Mutations of a minibinder against a Leuconostoc DUF3037 protein

The target is a DUF3037 domain-containing protein from Leuconostoc. The site is a largely helical surface bordered by loops, where aromatic and aliphatic side chains lie among many acidic ones.

Target sequence: MSKINLLYTILSYRPSSIRRETMNVGIVIHIPQRKFSTFIKLRSKKRLEAFDDEYDADFFNLVMDSMYYQFEYPKKEIAGEYSEFEEIEFKNIESENFLIEKTKYYANEFQFFTVQGISVNDDDETIKQSITDLSRTFLYYDQAKKNRITKEEIRKLFSGHLRYNKISGFERNPKSYVGDFDKKPIFDYEVGNTLIKILTFDYARPGNLAKELKSAIYDIEHVKTPSKRVMFVINNNAYTDSADEINEFIKKFPTNESKYKIIPVSEFMAQNFA

Starting binder, 71 residues: SNEQRIRFLQQNIAAHAKFAESSQEGRDIYAEKSAQYAAAAGRGDLEAMVKVLMELLKQFLQLFKEARERN

Computed backbone of the complex, before any changes:
């Protein structure tokens, strides 16, 4: 199956230079081989108002409209002389540098992350699903509980991330680390010195996360992983809801090795494994 | 800060200028708003400068929207 690259960058919003807190408010996804780019904005007005007590809806919406215009290609229902102008503005649409060149703005309130990529199967259904899953991953404030990104979807995105970045020396379901009882692989990936366990993302029952984490740590404590770090990846919404409880739990077991790290999916997808 | 917002708005306006300048309406809008911006800048009114640039960008985007809808 042939592969295609999806490039993307996150638009972040920082309303105050003093607080320095940021919030993801949009994502641009660019497919050079398809002459295609799309801008997807955060829909949750309530979350924006809660995040920024001086929220200016007119300014914010104006910026979102401008971003749509600058990044959406092709735009439906465009023809004639307007189409000619758009072809000039998007002449580099097939270049892998398209996003880098268009996001060099020096604005402090709105900034773009470093451009990232994933490599996926080159078929319409996979591409559409991948665009949806990237949006669900990074614009997670918009996701109702039933629509949250799943473990299997994250595995697909992360595999695409590894392929795009040409990471060699990783192993899926590493067989060196199996459970004492069931003899099944404990980890989803090994990348260099990092062992990765993606926890389930349907946390309708908070006790399920606790059980999964206890089970994982039990298995890890009974397997030799010298000089390895362990990264637990969890859904962003679950991380927000449970991070304090998870961190208190981690403090109670006897490791002074700084061995364990809990990260949300959005940070996991930005990891640069060296 | 208003200085940073002014720079950001100027960048976004520049990104739309080629299409807007292709029509007399767009050129007239730019001339009018440039004069208003210069007046606000002359009195050091950063908040008014931001407001004028927001109106300029809004009108440029409206021109694009109207052109898109005509097709």
């Amino acid at each position: 199956m042939s592969k295609i690259n999806l490039l993307y960058t996150i638009l972040s919003y920082r309303p105050s230079s003093i607080r320095r807190e940021t919030m993801n408010v949009g994502i641009v996804i660019h497919i050079p081989q398809r002459k295609f780019s799309t801008f997807i904005k955060l829909r949750s007005k309530k979350r924006l108002e809660a995040f920024d007590d001086e929220y200016d809806a007119d300014f914010f919406n104006l910026v979102m409209d401008s971003m749509y215009y600058q990044f959406e290609y092709p735009k439906k229902e465009i023809a004639g002389e307007y189409s000619e102008f758009e072809e000039i503005e998007f002449k580099n649409i097939e270049s892998e540098n398209f996003l880098i060149e268009k996001t060099k703005y020096y604005a402090n309130e709105f900034q773009f992350f470093t451009v990232q990529g994933i490599s996926v199967n080159d078929d319409d259904e996979t591409i559409k699903q991948s665009i949806t899953d990237l949006s669900r991953t990074f614009l997670y404030y918009d996701q109702a509980k039933k629509n949250r990104i799943t473990k299997e979807e994250i595995r697909k995105l992360f595999s695409g991330h590894l392929r795009y970045n040409k990471i060699s020396g990783f192993e899926r379901n590493p067989k060196s680390y199996v459970g004492d009882f069931d003899k099944k692989p404990i980890f989803d990936y090994e990348v260099g010195n990092t062992l990765i366990k993606i926890l389930t993302f349907d946390y309708a029952r908070p006790g399920n996360l606790a059980k999964e984490l206890k089970s994982a740590i039990y298995d890890i404590e009974h397997v030799k992983t010298p000089s390895k770090r362990v990264m637990f990846v969890i859904n962003n919404n679950a991380y927000t809801d449970s991070a304090d409880e998870i961190n208190e739990f981690i403090k109670k077991f006897p490791t002074n090795e700084s061995k364990y790290k809990i990260i949300p999916v959005s940070e996991f997808m930005a990891q640069n494994f060296a | 800060s208003n200085e940073q917002r002014i720079r950001f708005l100027q960048q976004n306006i520049a990104a739309h200028a080629k299409f807007a300048e292709s029509s007399q309406e767009g050129r007239d809008i730019y001339a009018e708003k440039s004069a208003q911006y210069a007046a606000a800048a002359g009195r050091g009114d950063l908040e008014a400068m931001v407001k004028v640039l927001m109106e300029l960008l809004k009108q440029f985007l409206q021109l694009f929207k109207e052109a898109r809808e005509r097709n």

The binder meets the site with its first and third helices, which lie over target Phe59, Leu62, Ser66, Tyr69 and their neighbours. All structures and binding effects described here are computed predictions, and none has been measured. Each design is made from, and compared with, the best one so far, called the template. The starting binder is the first template.

1. What does L61K do in helix 3, where binder Leu61 rests against target Asp65, Ser66 and Tyr69? The design comes out behind in the prediction, and the template is kept. Lys61 forms a salt bridge with Asp65 but no longer lies against Ser66 or Tyr69, and a few contacts shift elsewhere. A charge pair near solvent often earns little, because both partners are already well hydrated, and here it probably fails to repay the loss of leucine's close fit.

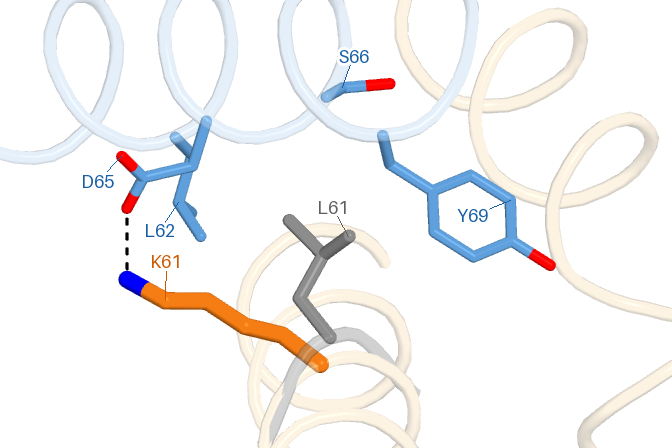
L61K is shown with the old side chain in gray, the new one in orange, and target Leu62, Asp65, Ser66 and Tyr69 in blue. In every panel, a dashed line is a polar contact in that particular model; the text follows the consensus of the predictions, so the two can differ.

2. Binder His16, in helix 1, makes a hydrogen bond to target Ser66, so how does H16F fare? It is about level with the template by the score and is not carried forward. Phe16 gives up the hydrogen bond and settles against target Tyr69 and Phe85, while binder Lys65 also reaches Tyr69. The new aromatic contacts seem to be worth about as much as the polar one they replace.

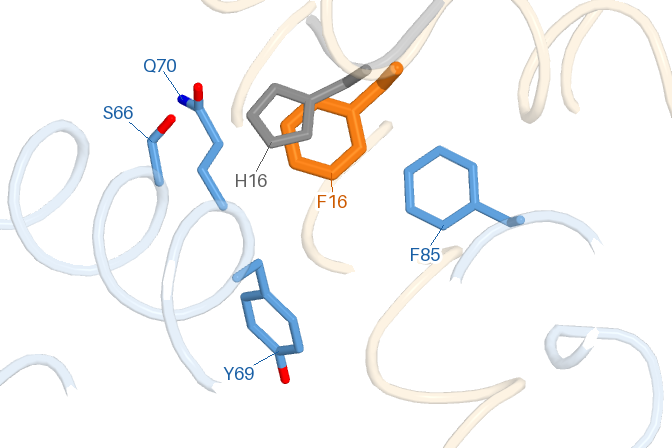
H16F is shown with target Ser66, Tyr69, Gln70 and Phe85.

3. What comes of R5E+H16M+L61F+A67S? In helix 1, binder Arg5 lies on target Phe59 and pairs with Glu109, and binder His16 bonds to Ser66. In helix 3, Leu61 covers target Asp65, Ser66 and Tyr69, while Ala67 only grazes target Tyr82. The design underperforms by a wide margin in silico and is dropped. It cannot be placed reliably on the target, so its contacts are unknown. A glutamate facing Glu109 could be repelled, and phenylalanine may crowd position 61, but the four effects cannot be separated.

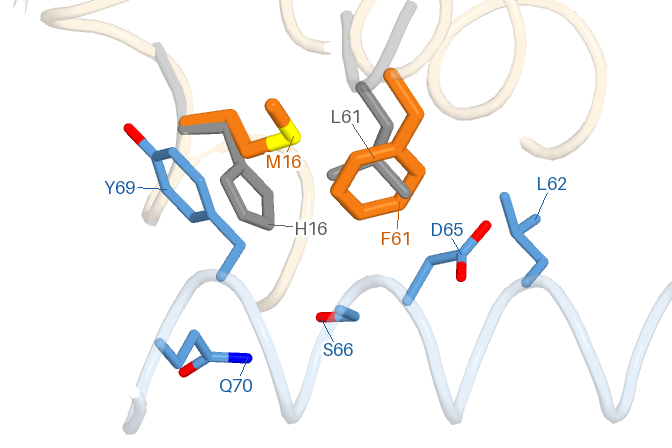
L61F and H16M appear with target Leu62, Asp65, Ser66, Tyr69 and Gln70.

4. How does R5L+L61K+A67T+R68K compare? It replaces binder Arg5, the partner of target Phe59 and Glu109, and binder Leu61, which sits on Asp65, Ser66 and Tyr69. Late in helix 3, Ala67 just brushes target Tyr82, and Arg68 skims target Tyr68 and Lys76 through Ile78. By the score this design is far inferior, and the template stands. No dependable model of the complex emerges. L61K is already unfavorable alone, and the larger drop suggests that the other mutations add a cost, perhaps through removal of the charge at position 5.

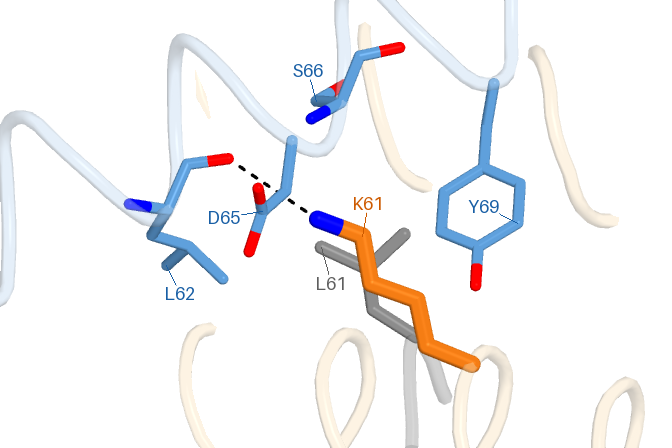
L61K is drawn beside target Leu62, Asp65, Ser66 and Tyr69.

5. What happens with A15G+F19L+K58R+L61K? In helix 1, binder Ala15 touches target Gln70, and Phe19 meets target Tyr82 and Phe85. In helix 3, Lys58 leans on target Leu62, and Leu61 on target Asp65, Ser66 and Tyr69. The prediction puts the design far behind, so none of these mutations is kept. Its position on the target is too uncertain for contacts to be read. L61K is again a suspect, and glycine, with its flexible backbone, may also destabilize helix 1.

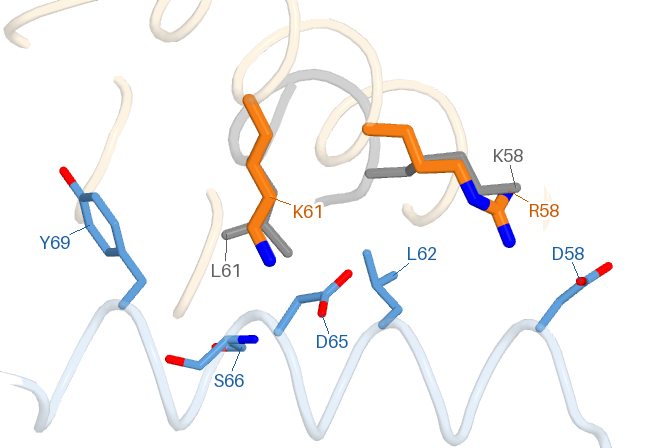
L61K and K58R are shown near target Asp58, Leu62, Asp65, Ser66 and Tyr69.

6. What is the effect of L9Y+H16F+F19Y+L57Y? Binder Leu9 in helix 1 and Leu57 in helix 3 rest on target Phe59 and Leu62, respectively. Binder His16 bonds to target Ser66, and binder Phe19 contacts target Tyr82 and Phe85. In silico the design underperforms heavily and is set aside. No trustworthy bound arrangement is found. Since H16F alone makes little difference, the cause probably involves the tyrosines, whose rings and hydroxyl groups may be hard to accommodate where the helices approach the target closely.

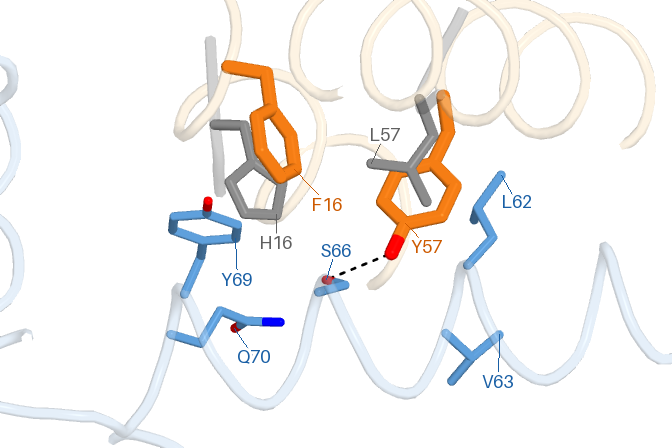
L57Y and H16F are drawn with target Leu62, Val63, Ser66, Tyr69 and Gln70.

7. Where does R5V+K58R+F64Y+R68V land? Binder Arg5 in helix 1 contacts target Phe59 and Glu109. Along helix 3, Lys58 touches target Leu62, Phe64 lies against target Tyr69, and Arg68 makes only glancing contact around target Ile78. The prediction is roughly a tie, and the template is unchanged. Val5 keeps Phe59 but loses the salt bridge, and Arg58 keeps Leu62. Tyr64 lies against target Tyr69 and Lys75 and makes hydrogen bonds to Tyr82 and Glu86, while binder Val68 also meets Tyr82. Gains in helix 3 may offset the lost charge pair, or each change may simply matter little.

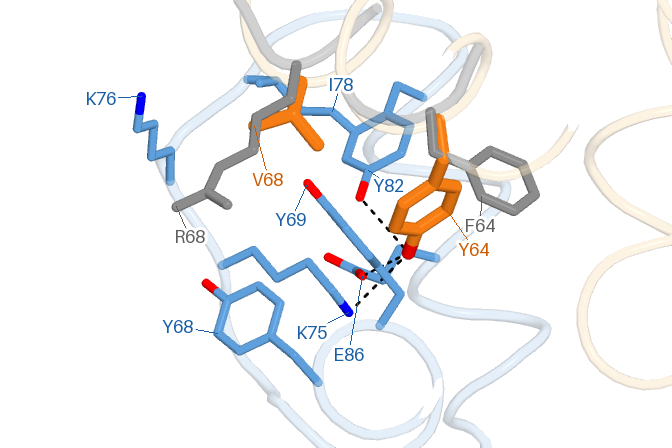
R68V and F64Y appear among target Tyr69, Lys75, Ile78, Tyr82 and Glu86.

8. What follows from F19S, given that binder Phe19 in helix 1 sits against target Tyr82 and Phe85? The design comes out far ahead in the prediction and becomes the template. Ser19 touches target Glu89 and makes a hydrogen bond to it, and the whole binder shifts on the site. The backbone of binder Ser1 now bonds to target Glu54, and binder Arg5 trades its salt bridge with Glu109 for a bond to the Glu54 backbone. Binder His16 gains contact with target Gln70, while binder Asn71 leaves target Ala79. The large ring probably holds the binder in a less favorable position, whereas a small polar residue lets it settle and suits the nearby carboxylate.

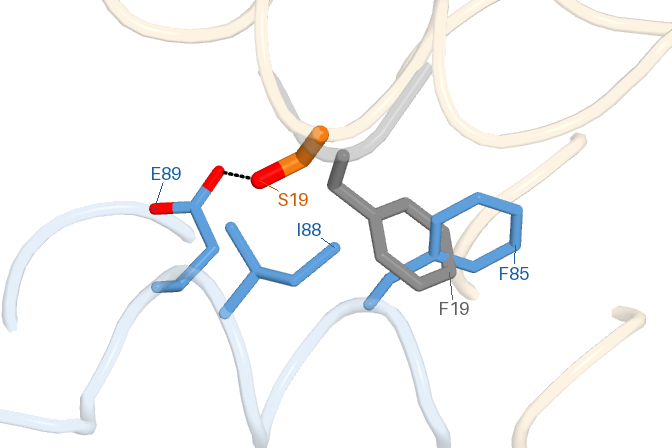
F19S is shown with target Phe85, Ile88 and Glu89, with the old binder laid onto the new pose.

9. In this template, binder Phe64 in helix 3 contacts both Tyr69 and Phe85 of the target, so what does F64L do? The result is inferior by the score, and Phe64 stays. Leu64 has no lasting contact with the target. Binder Arg68 also loses its bonds to the backbone of target Lys75 and Gly80, although binder His16 picks up Tyr69. In this setting the shorter side chain apparently cannot reach the two rings, which may loosen the end of the helix.

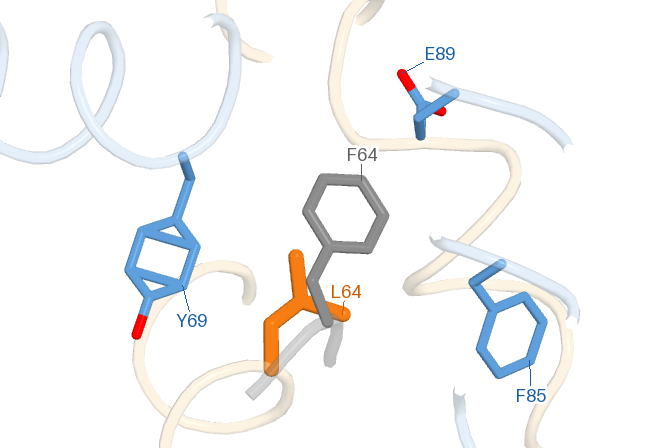
F64L is drawn with target Tyr69, Phe85 and Glu89.

10. How does F8V+N12T+R68A+N71F turn out? In helix 1, binder Phe8 touches target Phe59, Val63, Met67, Tyr106 and Gln111, and binder Asn12 bonds to target Ser66 and Gln70. Arg68 in helix 3 pairs with target Glu86 and bonds to the backbone of Lys75 and Ile78 through Gly80. The binder's terminal Asn71 meets target Glu81 and the Tyr82 backbone. The design outperforms the template in silico, and all four mutations are carried forward. Val8 lies against target Phe59, Glu109 and Phe110, and Ala68 against target Ile78, while Thr12 and Phe71 hardly reach the target. Binder Gln11 gains hydrogen bonds to target Asn108 and the Ala107 backbone, and binder Ala15 parts from Gln70. Smaller side chains may let helix 1 approach the Asn108 loop, but with so much lost, the contacts do not fully explain the gain, and no single mutation can be credited.

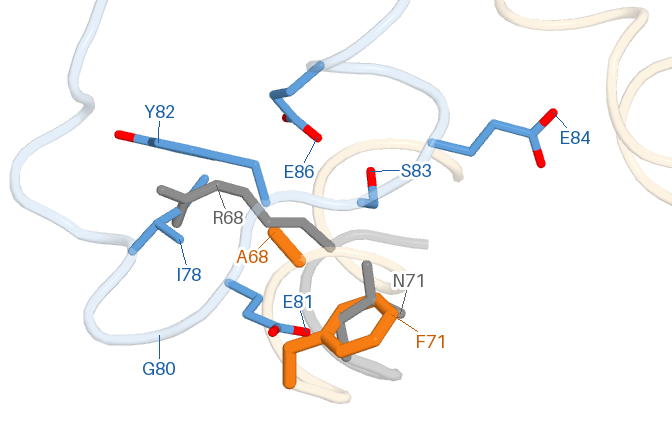
R68A and N71F are shown with target Ile78, Gly80, Glu81, Tyr82 and Glu86.

11. What about L56F+K58R+F64L+F71N? In helix 3, binder Leu56 has no regular partner on the target, Lys58 rests on target Leu62, and Phe64 on target Tyr69 and Phe85. The terminal Phe71 grazes target Glu81. The score shows little difference, and the template is retained. Phe56 likewise finds no steady partner, Arg58 keeps Leu62, and Asn71 lies against Glu81. This time Leu64 does reach both target rings, and binder Ser19 also rests on Phe85. That may be why F64L is tolerated here, unlike in design 9, although the accompanying mutations could be masking a cost.

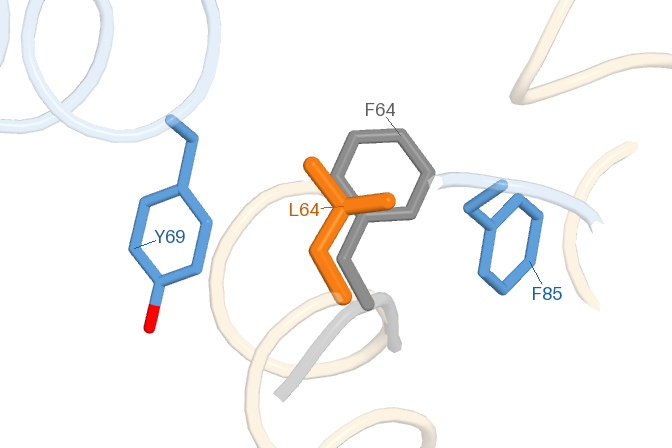
F64L appears beside target Tyr69 and Phe85.

12. How does L61K behave in the current template, where binder Leu61 still covers target Asp65, Ser66 and Tyr69? It underperforms in silico and is not adopted. As in design 1, Lys61 pairs with Asp65 and gives up the other two residues, and here binder Leu57 also loses touch with Ser66. The same result in two backgrounds suggests that nonpolar packing at this spot is worth more than a salt bridge.

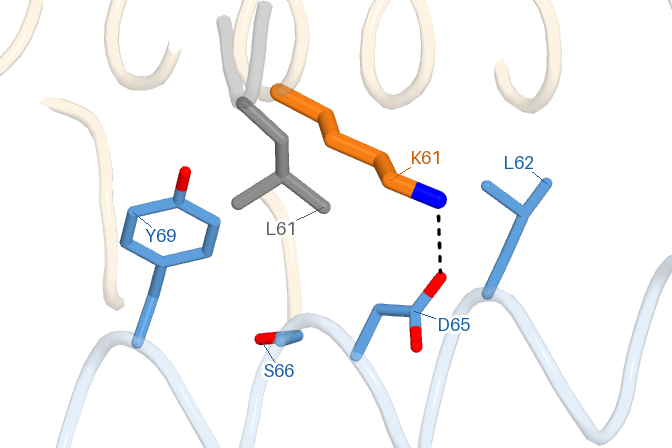
L61K is shown against target Leu62, Asp65, Ser66 and Tyr69.

13. Binder Ser22, at the end of helix 1, only skims target Glu84, Phe85 and Ile88, so what does S22N bring? The design comes out about even in the prediction, and serine stays. Asn22 reaches far enough to rest on Ile88. This added contact lies at the rim of the interface and probably buries too little surface to matter.

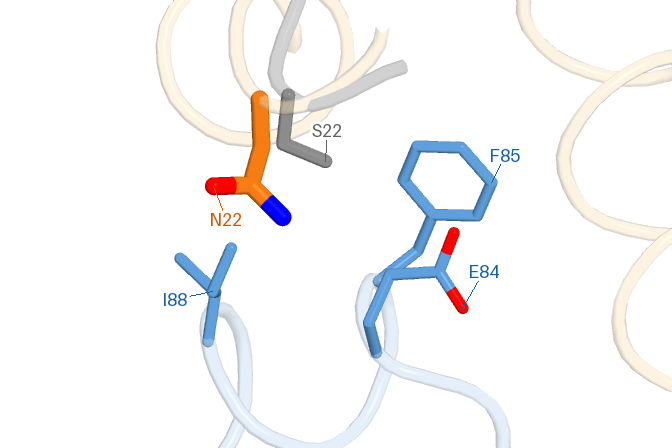
S22N is drawn with target Glu84, Phe85 and Ile88.

14. What results from L9Q+K18N+A20V+L57I? In helix 1, binder Leu9 lies on target Phe59, Lys18 sits near the like charge of target Lys91, and Ala20 brushes target Phe85. Leu57 in helix 3 contacts target Leu62 and Ser66. The design is far inferior by the score and is discarded. The modelled complex is too uncertain to show why. Glutamine puts a polar group on a nonpolar patch, and the β-branched valine and isoleucine may fit these helices poorly. Any relief of the repulsion between the lysines is apparently outweighed.

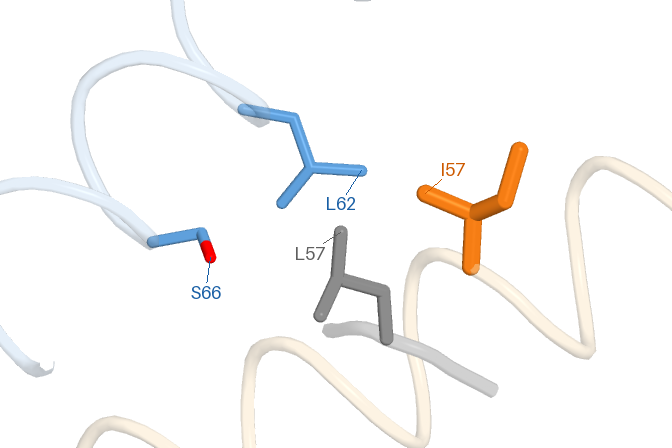
L57I is shown with target Leu62 and Ser66, with the variant laid onto the earlier design's pose.

15. What does R7L do in helix 1, where binder Arg7 forms a salt bridge with target Glu109? In silico it performs about the same, and the template keeps Arg7. Leu7 only grazes target Asn108. Binder Gln4 loses its bond to Glu109, binder Val8 gains contact with Asn108, and binder Gln11 exchanges its packing there for a bond to the backbone of target Tyr105. The salt bridge seems to contribute little, or these small rearrangements make up for it.

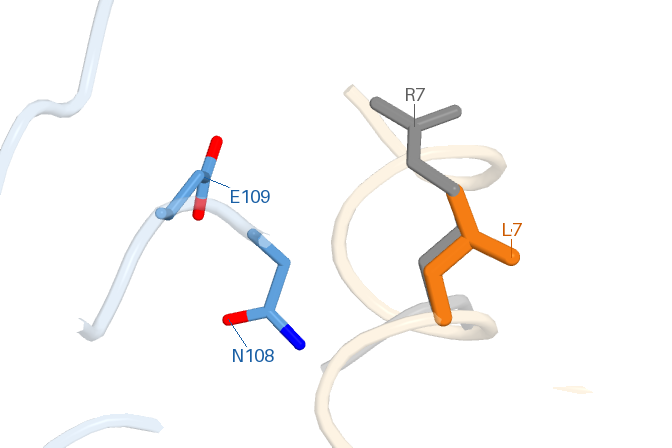
R7L appears with target Asn108 and Glu109.

The best design overall is design 10, which carries F8V+N12T+F19S+R68A+N71F relative to the starting binder. It comes out far ahead of the start in the prediction, and its interface is modelled with confidence.

Final sequence: SNEQRIRVLQQTIAAHAKSAESSQEGRDIYAEKSAQYAAAAGRGDLEAMVKVLMELLKQFLQLFKEAAERF

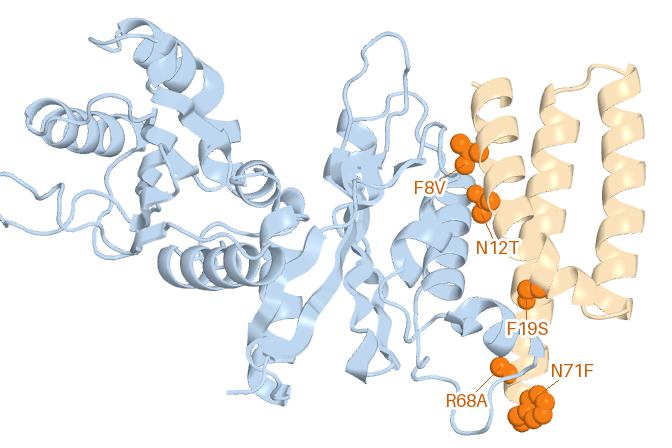
The whole final complex is shown with the target in pale blue, the binder in pale orange, and the side chains that differ from the start as orange spheres.

Against this target, the predictions favor a mostly nonpolar core presented by two helices. Binder Val8, Leu9 and Met54 gather around target Phe59, and binder Met54, Leu57 and Lys58 cover target Leu62. Position 61 favors leucine spanning target Asp65, Ser66 and Tyr69. Position 64 favors a side chain that reaches target Tyr69 and Phe85, which phenylalanine does more consistently than leucine.

The clearest preference is at binder position 19, where the small, polar serine ranks far above phenylalanine and, in the final model, bonds to the backbone of target Phe85. Other polar contacts frame the core: binder Arg5 with target Glu54 and Asp56, binder Gln11 with target Ala107 and Asn108, and binder His16 with target Ser66. Smaller residues at positions 8, 12 and 68 are favored only as a group, together with Phe71. Positions 7, 16 and 22 each tolerate the single mutation tried there.

The predictions argue against a bulky ring at position 19 and against lysine at position 61, despite its salt bridge. They also suggest caution in replacing binder Leu9 and Leu57, though that evidence comes only from combined mutations. On this acidic surface, they favor preserving the fit of the core over adding a charge pair at its expense.